Target, a bacterial HicB family protein: MDRLEHKGYFGSIEYSKADKCLFGKVLGMTKDCITYEGKTVDELEKDFIAGIESYLEGCKELGIIPRKSYNGVLNIRIPSDIHSKIAVIADGSGMSINAFIREAIERRLELAY

Starting nanobody, numbered sequentially along the chain: EVQLVESGGGVVQPGGSLRLSCAASGSIGSIMFMAWYRQAPGKQRELVALIDGEDRTKSADSVKGRFTISRVNAKDTVYLQMNSLRPEDTALYYCYMYTLDRGRGEKYWGQGTLVTVSS

The predicted pose of the binder on its target:
């Protein structure tokens, strides 16, 4: 997959034909707060890394936990009858709906290999 | 050069409220964090509240539930709503912005606005 990666952050790779440069942004954030550019692949990667390091440094100085590209939170839409079934089963098993769904996803991922 | 302009400080009685505001003058890069710090006489400057580029907020324990940081998405402006003020909140309050410009973090500080809480 053609993505930049550094310390668990993922970044897009875009090309501007008009400017003859590469550019991109860190994925999985709701705002474009970390962007980068370069005229070569090496420059692009260097700028991507520097942006992430500056973000992490800022988080450290401010005493906050850095946000990750994929924070483990997502919204799903499922049929109402499926929703009812998992609610009943999870309750009967002494677990939350969230825990039930997480286990199901983990199991499905095991099957993908 | 970008400067941060603060307003809203003043003298207020205990239990009162104030709203501080801070705006960037001129063009500023991508803002990663906005914050308010304060420094009381004889004390170190401390973080009061911050808001990140995704509108997540954090506040110091001493002001939690009383102070609320917010921003206007269409402007580079940050606010601090200060309620239930106490004498220990007396301090010089500084606006802070951390921005990213081509892989480089840039820090901007305001000059400070004085808040005095006294009867």
């Amino acid at each position: 997959m053609d993505r930049l990666e550094h310390k668990g952050y993922f970044g897009s790779i875009e090309y501007s034909k008009a400017d003859k440069c590469l550019f991109g942004k860190v994925l999985g954030m709701t705002k474009d707060c970390i962007t980068y550019e370069g005229k070569t692949v090496d420059e692009l990667e260097k700028d991507f890394i520097a942006g992430i390091e500056s973000y992490l440094e800022g988080c450290k100085e401010l005493g906050i936990i850095p946000r990750k590209s994929y924070n483990g939170v997502l919204n799903i839409r499922i049929p109402s009858d499926i929703h009812s079934k998992i609610a009943v089963i999870a309750d009967g098993s002494g677990m939350s709906i969230n825990a039930f769904i997480r286990e199901a996803i983990e199991r499905r991922l095991e099957l993908a290999y | 050069e970008v400067q941060l302009v603060e307003s809203g400080g003043g003298v207020v009685q205990p239990g009162g409220s104030l709203r501080l505001s801070c705006a960037a003058s001129g063009s500023i890069g991508s803002i990663m964090f906005m914050a308010w710090y304060r420094q009381a006489p004889g004390k170190q400057r401390e973080l009061v509240a911050l808001i990140d580029g995704e509108d997540r907020t954090k506040s110091a324990d001493s002001v939690k539930g009383r102070f609320t940081i917010s921003r206007v998405n269409a402007k580079d402006t940050v606010y601090l709503q200060m309620n239930s003020l106490r004498p220990e909140d007396t301090a010089l309050y500084y606006c802070y912005m951390y921005t990213l410009d081509r892989g480089r973090g840039e820090k901007y500080w305001g000059q400070g606005t004085l808040v005095t809480v006294s009867s």

All structures and binding effects described here come from computation, not from experiments.

## Mutant 1: Y98K

The binder's Y98, in CDR3, hydrogen-bonds to the backbone of target S54 and rests against G58. With lysine there, the predicted effect is negative. No reliable binding mode emerges, so the new contacts are unknown. A flat ring probably covers the helix surface at a glycine better than a flexible, charged chain can.

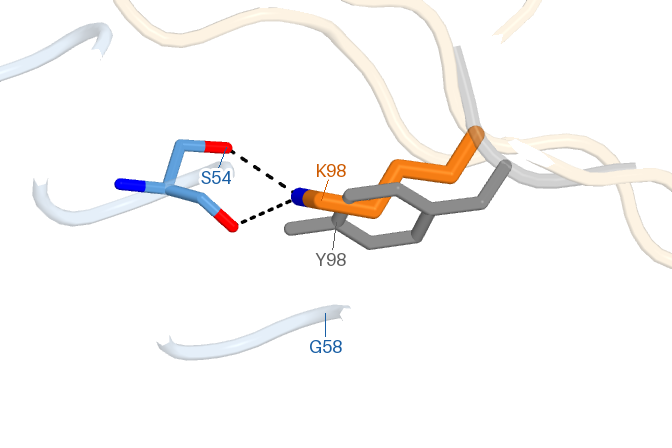
Y98K near target S54 and G58, with the old side chain in gray, the new one in orange and target residues in blue. Each close-up shows one of several predicted models, with close polar atoms joined by dashes; a bond that most other predictions lack is treated as absent in the text.

## Mutant 2: K107E

K107, also in the binder's CDR3, forms a salt bridge with target E61. The mutant underperforms in silico, and its placement is uncertain. Reversing the charge would put two acids together, a likely source of repulsion.

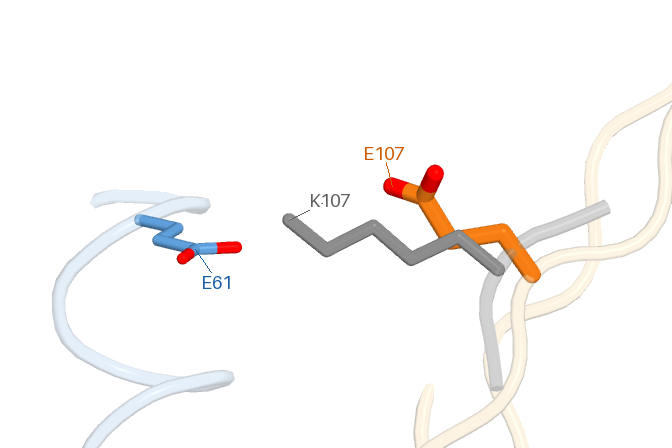
K107E beside target E61.

## Mutant 3: F33D

In CDR1, the binder's F33 lies against target Y55, G58, C59, L62 and I64. Aspartate brings a predicted loss, with no dependable model of the complex. This patch is largely hydrophobic, so a small carboxylate would presumably leave it underfilled while paying to shed water.

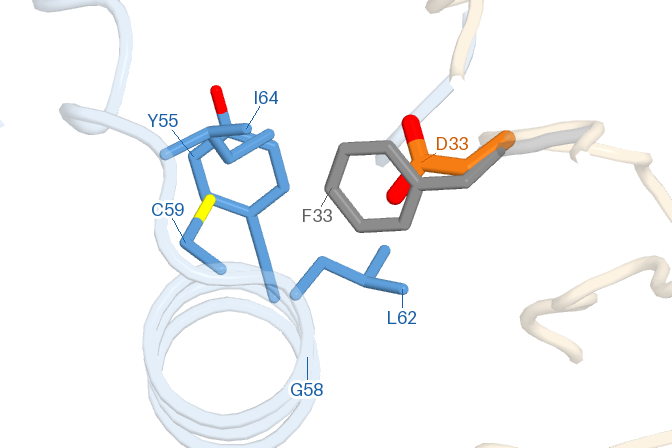
F33D laid onto the earlier design's pose, with target Y55, G58, C59, L62 and I64.

## Mutant 4: F33Q+K58M+K107F

This combination replaces the binder's F33 on the hydrophobic patch, K107 opposite target E61, and K58 in CDR2, which hydrogen-bonds to the backbone of target G63. The predicted effect is negative, and the binding mode is unresolved. None of the new side chains can reproduce the old interaction, but their individual costs cannot be separated.

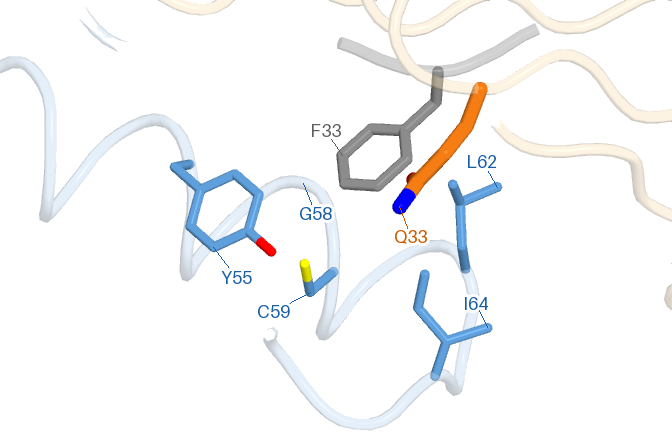
F33Q with target Y55, G58, C59, L62 and I64.

## Mutant 5: Y96N

Y96, at the base of the binder's CDR3, leans on target L62. Asparagine underperforms in silico and yields no trustworthy complex. A short polar amide is probably a poor substitute for a ring against leucine.

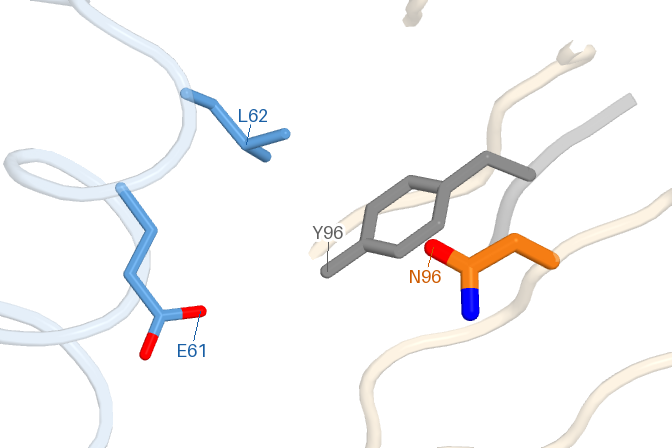
Y96N near target E61 and L62.

## Mutant 6: G105D

The binder's G105, in CDR3, only grazes target S54. The change gives a predicted loss and leaves the docking uncertain. So faint a contact explains little, though the loop may need glycine's flexibility or lack room for a side chain.

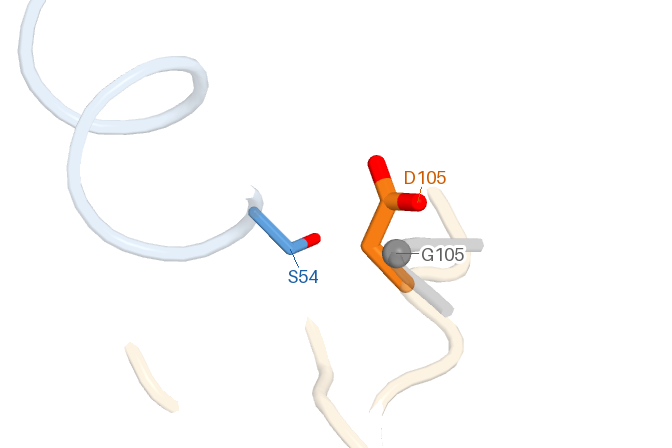
G105D near target S54.

## Mutant 7: S30D

S30, in the binder's CDR1, makes marginal contact with target D32 and C33. Here the predicted effect is positive. The new aspartate hydrogen-bonds to both the backbone and side chain of target T35, plausibly anchoring CDR1 to that strand. This mutant becomes the working design.

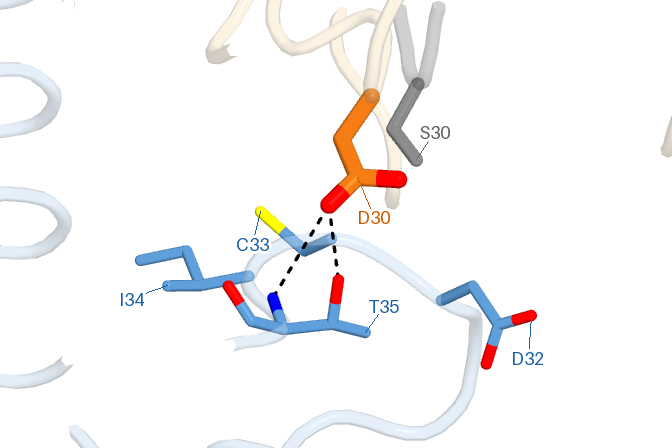
S30D with target D32, C33, I34 and T35.

## Mutant 8: E106D

The binder's E106, in CDR3, has no persistent partner on the target. Shortening it produces a predicted loss relative to the working design, with no reliable placement. The contacts do not explain why.

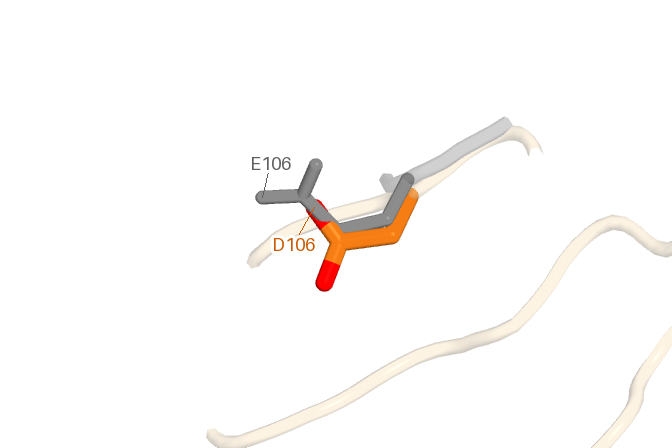
E106D, with no target residue close enough to draw.

## Mutant 9: Y98G+L100M+G103D

All three changes fall in the binder's CDR3. Y98 contacts target S54 and G58, L100 sits against I34, G51 and S54, and the backbone of G103 hydrogen-bonds to D47 and S54. The mutant underperforms by a wide margin in silico, and its binding mode is unclear. Removing the ring and bringing an acid near target D47 could both hurt, but neither is tested alone.

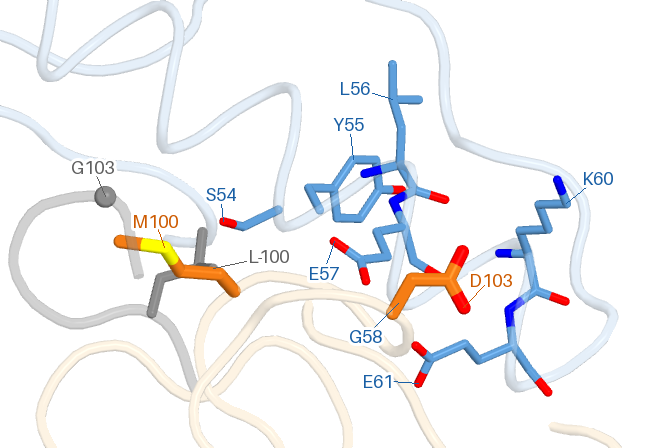
L100M+G103D laid onto the earlier design's pose, with target S54, Y55, L56, E57, G58, K60 and E61.

## Mutant 10: L50V

L50, in the binder's CDR2, nestles against target L62 and I64. Valine delivers a large predicted gain and is carried forward.

It keeps both contacts, while binder L47 now reaches target L62 and binder M32 reaches S54. The smaller side chain may let the surfaces settle together more closely. The gain comes even though binder E54 loses its salt bridge to R67, K58 a hydrogen bond to the L62 backbone, and L100 its contact with S54.

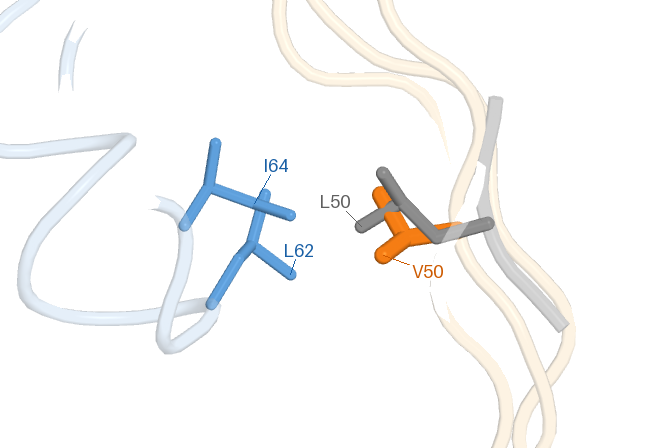
L50V against target L62 and I64.

## Mutant 11: T99S

The binder's T99, in CDR3, makes no lasting contact with the target. The predicted effect of serine is strongly negative. It finds no partner either, but binder M32 shifts from target S54 to I34, and binder E54 and R56 stop packing against M29 and R67, respectively. Threonine's methyl group may help support the loop in this design.

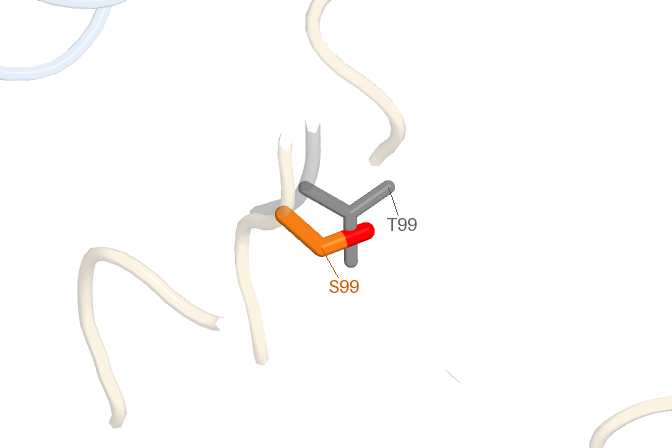
T99S, with no target residue within drawing range.

## Mutant 12: T99S+L100I+D101R

Of these neighboring CDR3 residues, only L100 steadily touches the target, at I34 and G51. Together the changes outperform the working design in silico, and all three are kept.

I100 lies against target G51, S54 and Y55, while S99 and R101 have no stable partners. Binder E54 regains its salt bridge with R67, and framework R71 forms one with target D32, although binder G103 loses its bond to D47. Since T99S alone gave a large predicted loss, the other two changes apparently more than compensate. Isoleucine may fit the helix better, or arginine may suit the nearby acidic surface; this mutant cannot distinguish them.

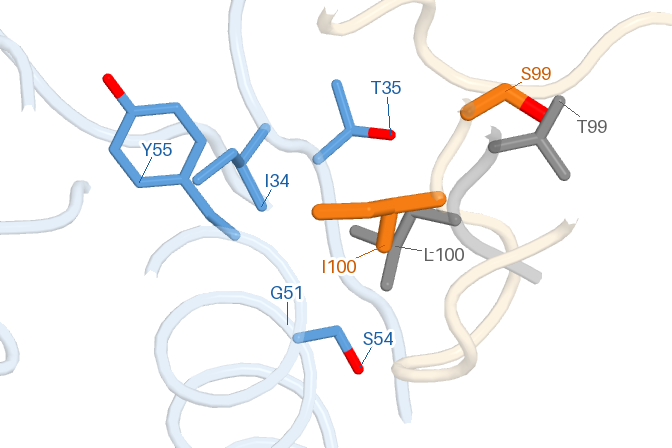
L100I+T99S with target I34, T35, G51, S54 and Y55.

## Mutant 13: D30E+D55E+G103A

The binder's D30 lies along target C33, I34 and T35, hydrogen-bonding to the last. D55, in CDR2, pairs with target K31, and the G103 backbone bonds to S54. The result is a large predicted loss.

E30 merely brushes C33, E55 has no steady partner, and the salt bridge from binder R71 to target D32 disappears. A103 keeps the backbone bond and adds contact with target D47 and A50. The lost polar contacts suggest that side-chain length matters as well as charge, though no single change can be blamed.

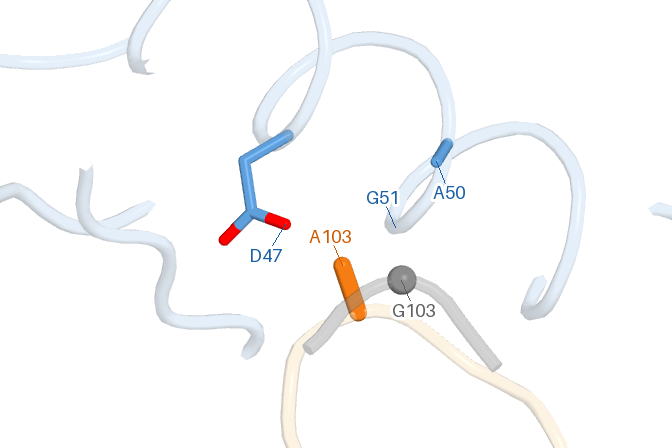
G103A near target D47, A50 and G51.

## Mutant 14: M32I+D52E+R101E

The binder's M32, in CDR1, touches target I34 and Y55. D52, in CDR2, just reaches R67, and R101 has no regular contact. This set underperforms in silico.

I32 trades I34 for C33, E52 gains packing and a hydrogen bond with target Y55, and E101 remains unpaired. Meanwhile, binder D30 and E54 lose their bonds to the backbones of target T35 and T30. The new bond may not make up for those anchors.

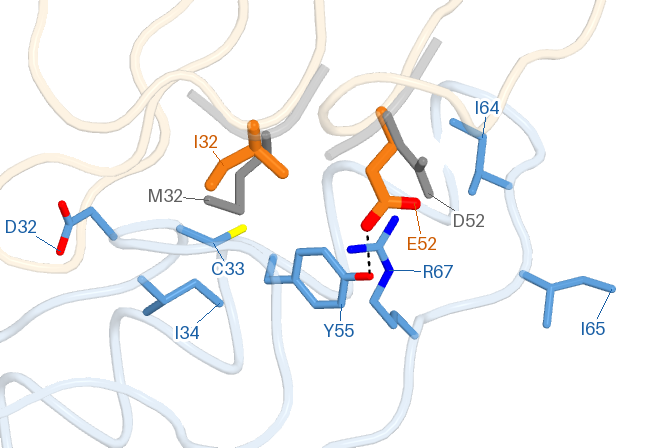
M32I+D52E with target D32, C33, I34, Y55, I64, I65 and R67.

## Mutant 15: D30S+M32I+K58E

In the working design, D30 grips target T35, M32 touches I34 and Y55, and K58 bonds to the G63 backbone while resting on I64. The predicted effect is sharply negative.

S30 bonds to the backbone of target C33 instead, I32 retains only Y55, and E58 retains only I64. Binder E54 also loses its salt bridge to R67. Giving up the T35 anchor probably contributes, consistent with mutant 7, and glutamate cannot replace lysine as a donor to a backbone carbonyl.

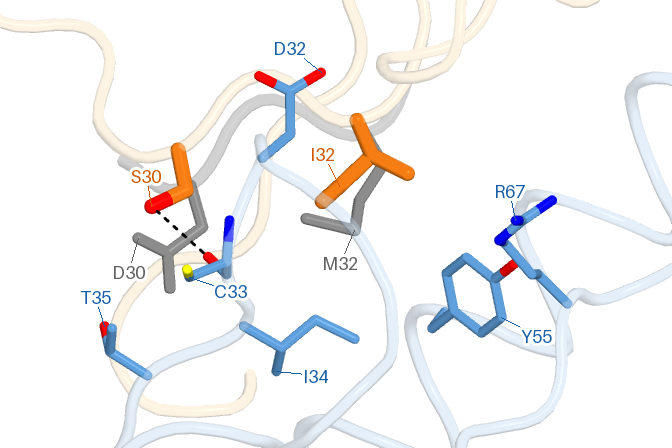
D30S+M32I with target D32, C33, I34, T35, Y55 and R67.

## Mutant 16: R102K

R102, in the binder's CDR3, forms salt bridges with target E37 and D47. With lysine, the predicted effect is about neutral, so arginine stays. K102 barely reaches either acid, but binder G103 recovers its backbone bond to D47. That may offset the lost bridges, or a nearby positive charge may be enough.

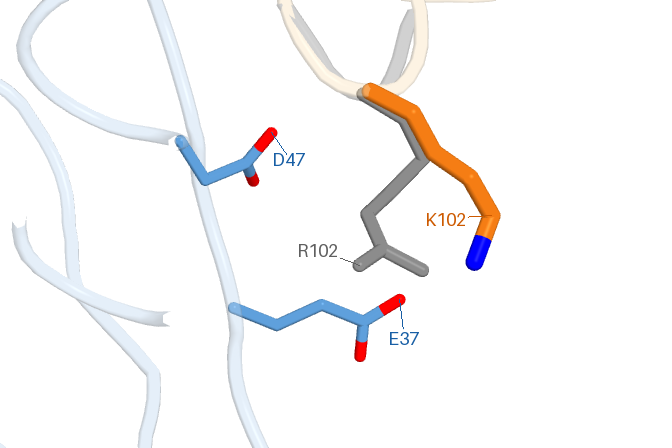
R102K near target E37 and D47.

## What this target wants

The best design is mutant 12, carrying S30D+L50V+T99S+L100I+D101R. It far outperforms the starting nanobody in silico, and its interface is modelled with confidence.

Final sequence: EVQLVESGGGVVQPGGSLRLSCAASGSIGDIMFMAWYRQAPGKQRELVAVIDGEDRTKSADSVKGRFTISRVNAKDTVYLQMNSLRPEDTALYYCYMYSIRRGRGEKYWGQGTLVTVSS

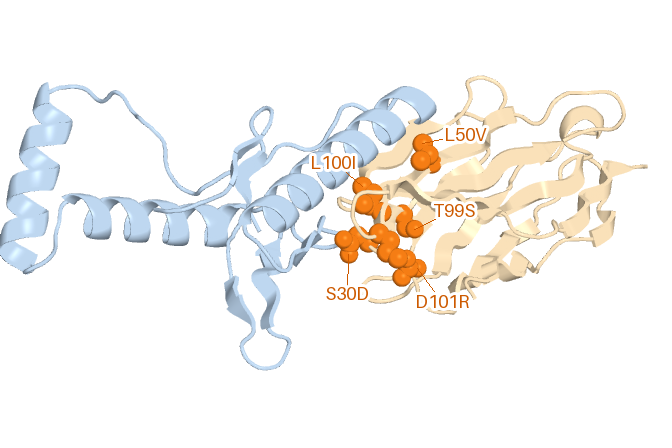
The whole final complex, with the target pale blue, the binder pale orange and side chains that differ from the start as orange spheres.

The predictions favor a hydrophobic center. Binder F33 covers the target patch from Y55 to I64, Y96 meets L62, and Y98 lies over G58. Valine is preferred to leucine at binder position 50, with framework Y37 and L47 also contacting target L62. Binder M32 and I100 add nonpolar contact around Y55.

Around that center, the predictions favor polar groups of suitable charge and reach, particularly binder D30 at target T35 and K107 opposite E61. Less directly tested are the binder-to-target pairs D55 with K31, E54 with R67, R71 with D32, and K58 with the G63 backbone. Either arginine or lysine serves at binder position 102.

The models argue against replacing the binder's central aromatics with polar residues, reversing the charge at 107, or putting aspartate at 105. Even conservative CDR3 changes away from the target, such as E106D or T99S alone, can bring predicted losses, so each needs checking in the context of its neighbors.